The target is a DUF3192 domain-containing protein from Piscinibacter gummiphilus: MTAALLAALLTACATGANEVSLAQLAKENQANVGQLAIGADRAQTMALMGTKTAKTRDGLVTNPFRTEAFKDAKGARYEIHYYVVAPNRKFQTLKQGQMTPLVFKNDTLVGWGDEALQQAKSVQPGAAR

The starting binder is a nanobody: QVQLVESGGGLVQAGGSLRLSCAASGSTLRIQVGGWYRQAPGKQREVVATSFSGGRTIYADSVKGRFTISRDNDKNTVDLQMNNLKPEDTADYYCRAAFQPGIFEVAKYWGQGTQVTVSS

The site centers on a target loop, Ala37 to Asp41, flanked by helical residues such as Gln44 and Leu48 and by Thr108 on a strand. Numbering is sequential along each chain and follows no antibody scheme. All structures and binding effects here are computed, with nothing measured experimentally. Each round edits the template, meaning the best design so far.

Round 1 makes Ile103→Leu in CDR3, and the edit is predicted to be neutral. Either isomer rests against target Gln119, suggesting that this contact is indifferent to branching. The template stays, as it does unless an edit improves on it.

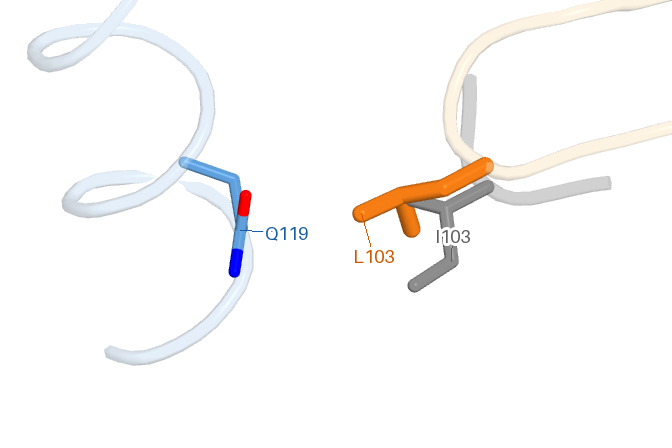
Ile103→Leu beside target Gln119, with the old side chain gray, the new one orange and the target blue. Dashes in these pictures mark polar contacts in a single prediction; only those that persist from model to model count as bonds in the text.

Round 2 tries Ala98→His + Val106→Trp in CDR3, and predicted affinity is lower. His98 hydrogen-bonds to target Asp41 and the Gly39 backbone, and Trp106 adds target Ile38 to valine's contacts. However, binder Gln32 and Gln100 lose Ile38, so the combined bulk may displace useful neighbors.

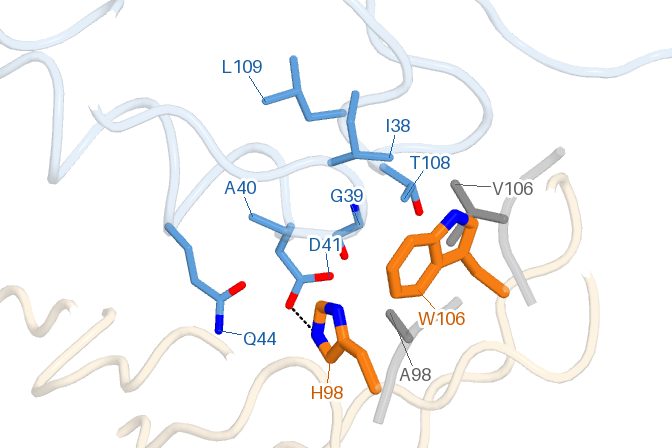
Ala98→His + Val106→Trp with target Ile38 to Asp41 and Thr108.

In round 3, Phe52→Leu + Val106→Ile is predicted to be strongly deleterious. In the template, CDR2's Phe52 lies against target Ala37, Ala40 and Gln44, and Val106 against target Gly39 and Thr108. The variant cannot be placed reliably, and neither conservative-looking edit can be singled out.

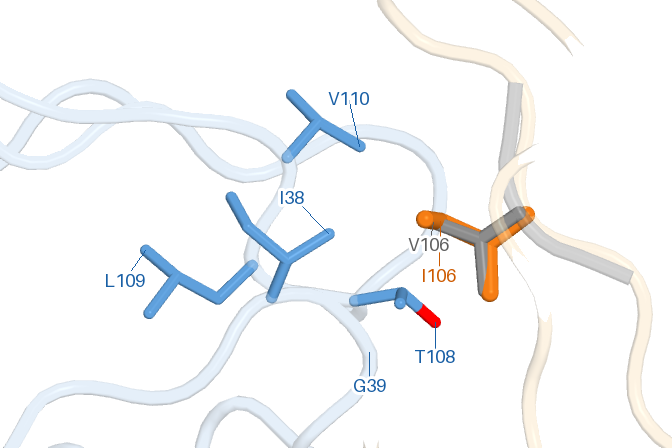
Val106→Ile near target Ile38, Gly39 and Thr108.

Round 4 brings Gln32→Phe in CDR1, which lowers predicted affinity. Glutamine packs against target Ile38, whereas the ring only grazes it and Ala37, and binder Val33, Phe52 and Gln100 each lose a loop contact. A rigid aromatic seems to fit poorly here, despite the hydrophobic neighbors.

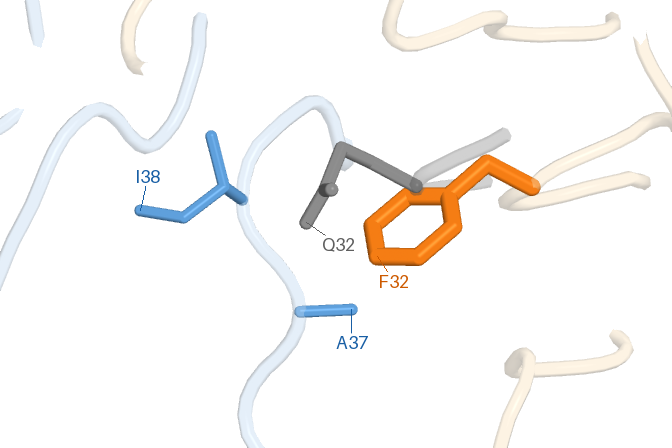
Gln32→Phe beside target Ala37 and Ile38.

With Val33→Lys + Ile103→Val in round 5, predicted affinity is much lower. No dependable bound arrangement emerges. Val33 in CDR1 sits against target Gly39 and Ala40, where a long, charged chain could be hard to bury, though shortening binder residue 103 may also contribute.

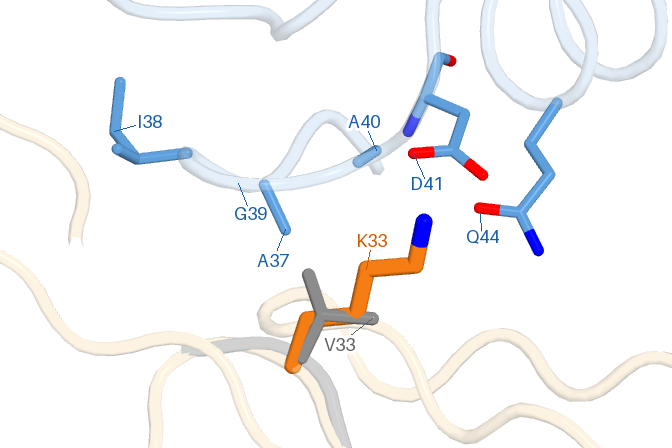
Val33→Lys, laid onto the template's pose, with target Ala37 to Asp41 and Gln44.

Round 6, Ala98→Gly, is predicted to be deleterious. Alanine touches target Gly39, while glycine makes no lasting contact. Removing the methyl probably leaves a gap and may loosen the base of CDR3.

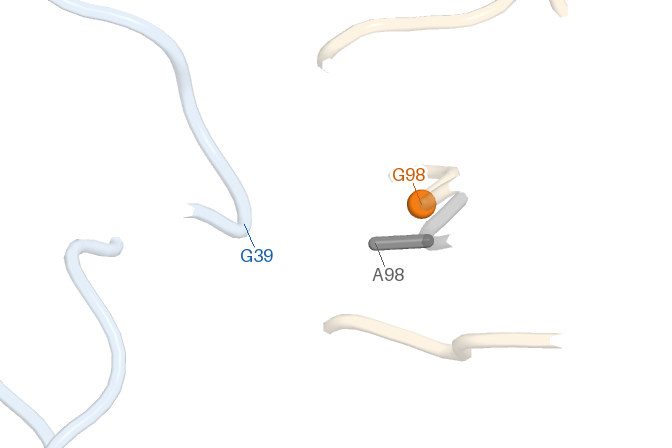
Ala98→Gly opposite target Gly39.

Round 7 makes Val106→Ala, and predicted affinity is far lower. The complex no longer models with confidence. Since this edit stands alone, valine's branched side chain, covering target Gly39 and Thr108, looks important for seating the binder.

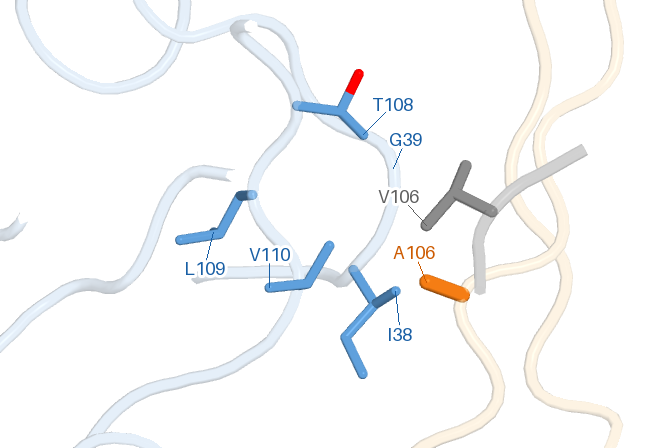
Val106→Ala near target Ile38, Gly39 and Thr108.

In round 8, Arg56→Lys in CDR2 leaves predicted affinity about unchanged. Lysine keeps the contact with target Leu48 and adds packing and a backbone hydrogen bond with target Gln35. These bring no clear gain, and arginine stays.

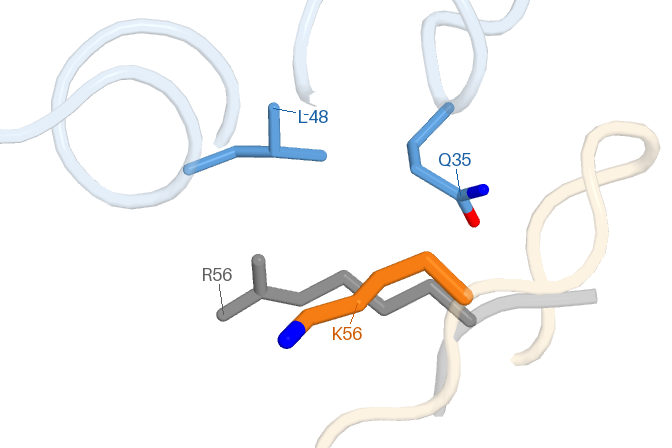
Arg56→Lys with target Gln35 and Leu48.

Round 9 tries Arg56→Val, which is predicted to be deleterious. Valine touches target Gln35 but loses Leu48. Taken with lysine, this suggests that the position needs reach, positive charge or both.

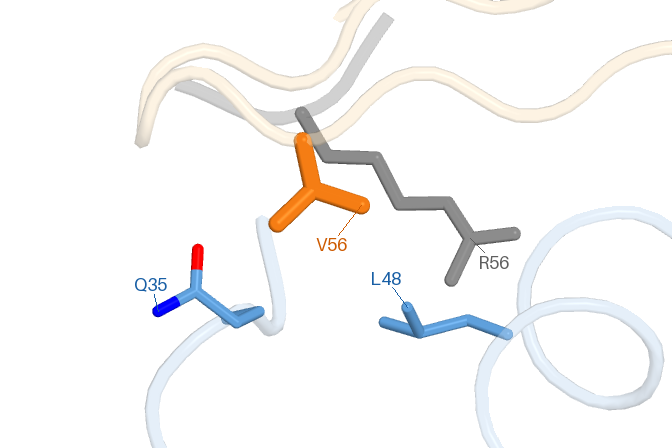
Arg56→Val with target Gln35 and Leu48.

For round 10, Phe52→Ile + Lys108→His, predicted affinity is lower. Of the ring's partners, Ile52 keeps only target Ala37. In CDR3, Lys108 had a salt bridge to target Asp41 and a hydrogen bond to target Thr108, and the shorter, mostly uncharged histidine makes neither. Either loss could be responsible.

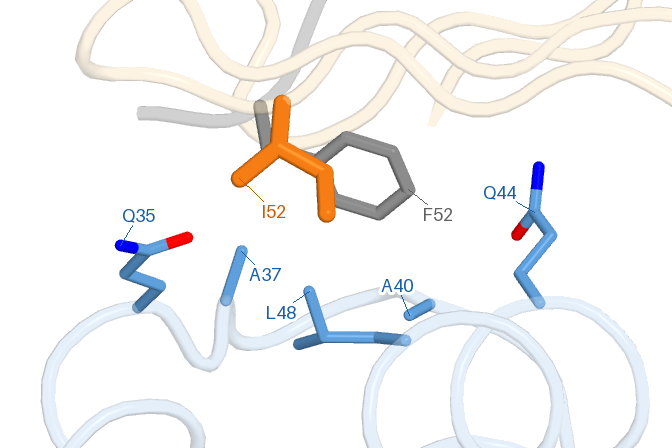
Phe52→Ile among target Gln35, Ala37, Ala40, Gln44 and Leu48.

Round 11 combines Gly55→Leu + Phe104→Trp and is predicted to be severely deleterious. The variant has no trustworthy placement. In the template, CDR3's Phe104 nestles among target residues including Tyr78, Val103 and Val110, while CDR2's Gly55 skims target Gln35. The indole may be too large, or leucine may strain the CDR2 turn.

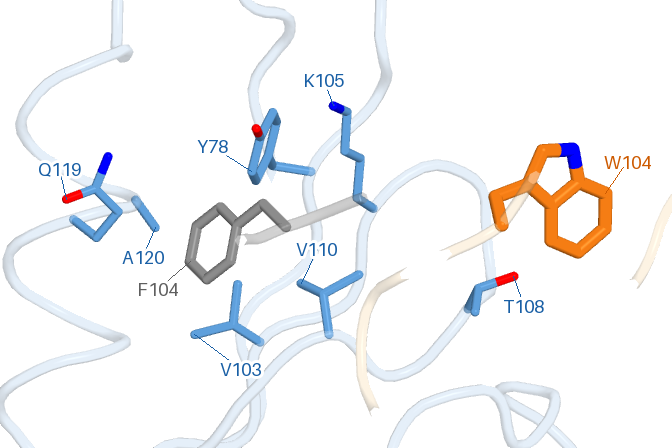
Phe104→Trp, laid onto the template's pose, amid target Tyr78, Val103, Val110 and Gln119.

Round 12 makes Gly54→Ser in CDR2, and predicted affinity is higher. Glycine hardly reaches target Gln35, but serine packs against it and hydrogen-bonds to its backbone. That apparently outweighs losing the contacts of binder Gln32 with target Ile38 and binder Ile103 with target Gln119. Ser54 enters the template.

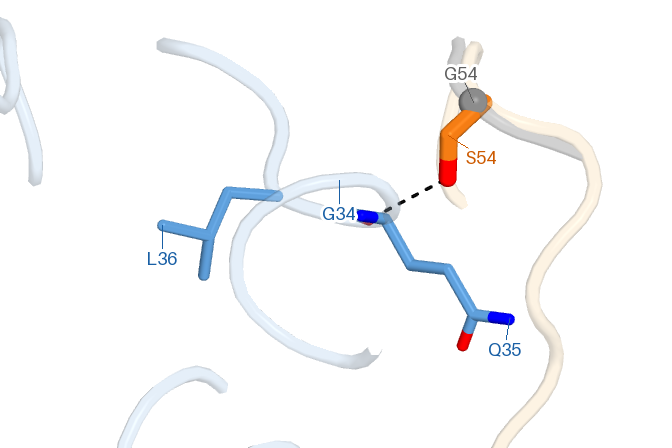
Gly54→Ser beside target Gly34, Gln35 and Leu36.

In round 13, Gln32→Asn is predicted to be strongly beneficial. Glutamine by now only brushes target Ala37 and Ile38, whereas asparagine hydrogen-bonds to the Ile38 backbone. Being a methylene shorter plausibly puts the amide at a better distance. Binder Ser54 and Lys108 also gain hydrogen bonds to target Gln35 and the Gly39 backbone, respectively, although binder Thr50 loses its bond to target Gln44 and some loop packing goes. Asn32 is carried forward.

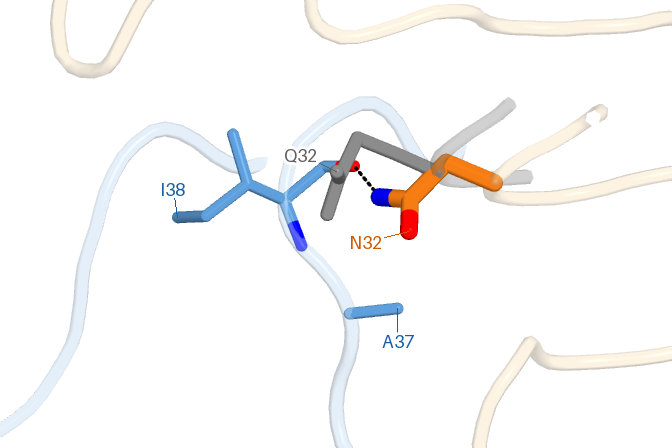
Gln32→Asn beside target Ala37 and Ile38.

Round 14 pairs Ile58→Asn + Ile103→Pro, giving higher predicted affinity. In CDR2, Ile58 lay against target Ala47 and Leu48; asparagine keeps Leu48 and hydrogen-bonds to the Ala47 backbone. Binder Val47 settles onto target Ala43 and Gln44, while Lys108 gives up its bond to target Gly39. Binder residue 103 has no stable contact before or after, though proline might stiffen CDR3. The credit cannot be divided, and both edits join the template.

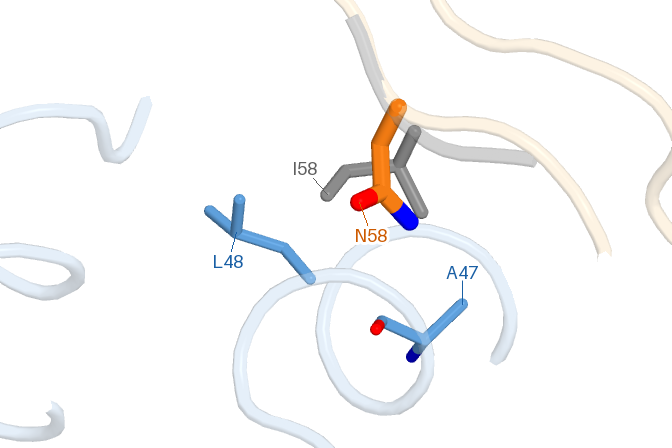
Ile58→Asn with target Ala47 and Leu48.

With Arg96→Ser in round 15, predicted affinity is much lower. Arginine, at the base of CDR3, forms a salt bridge with target Asp41, while serine holds no target contact. Binder Val47 also loses its packing, and Lys108 its hydrogen bond to target Thr108, so the charge pair probably steadies the wider interface. Arg96 stays.

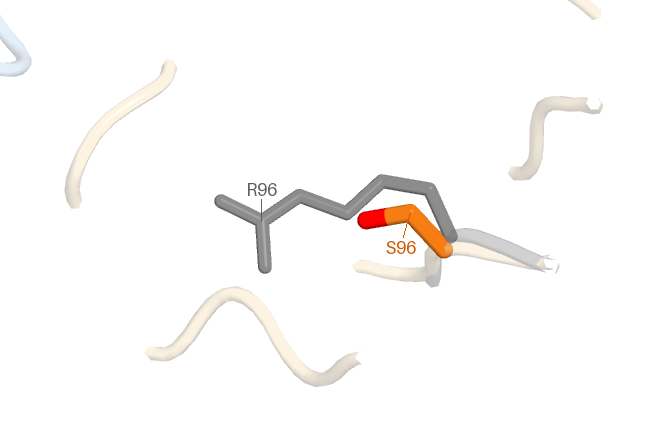
Arg96→Ser, with the old binder laid onto the new pose and no target residue near enough to draw.

Round 16, Ser53→Tyr in CDR2, is predicted to be neutral. Both side chains merely graze target Ala37, so the ring seems tolerated without finding anything to grip. The template keeps serine.

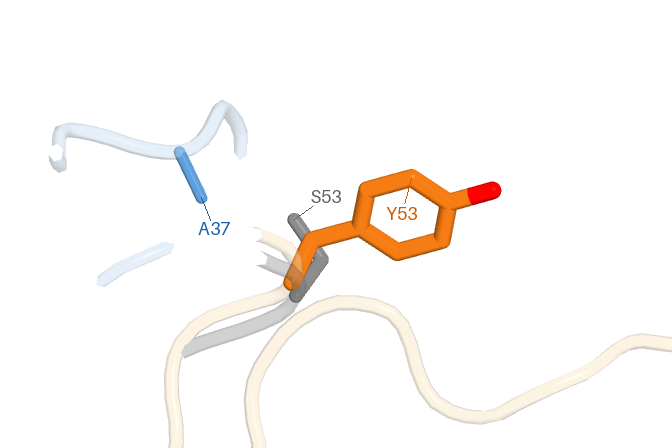
Ser53→Tyr near target Ala37.

The best design overall comes from round 14 and carries Gln32→Asn + Gly54→Ser + Ile58→Asn + Ile103→Pro, with a confidently modelled interface and much higher predicted affinity than the start: QVQLVESGGGLVQAGGSLRLSCAASGSTLRINVGGWYRQAPGKQREVVATSFSSGRTNYADSVKGRFTISRDNDKNTVDLQMNNLKPEDTADYYCRAAFQPGPFEVAKYWGQGTQVTVSS

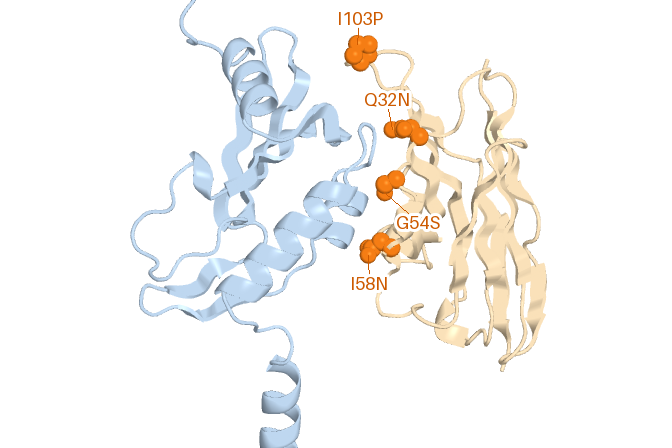
The whole final complex, with the target pale blue, the binder pale orange and side chains that differ from the start as orange spheres.

For this target, the predictions favor short polar side chains that reach its backbone: binder Asn32 to target Ile38, Ser54 at target Gln35, and Asn58 to target Ala47, the last tested only in a pair. They also favor positive charge around target Asp41, supplied by binder Arg96 and Lys108, with the clearest evidence for Arg96. Framework Tyr37 adds a hydrogen bond to the same aspartate.

Over target Gly39, the preference is for compact hydrophobic residues, Ala98 and Val106, while binder position 56 does best with a long, basic chain reaching target Leu48. Binder Val33, Phe52 and Phe104 are sensible to keep, though they were changed only in pairs, and Phe104 is not among the final model's contacts. The predictions argue against an aromatic ring at binder position 32, against trimming 56, 96, 98 or 106 to smaller uncharged residues, and against enlarging 98 and 106 together, even when that adds hydrogen bonds.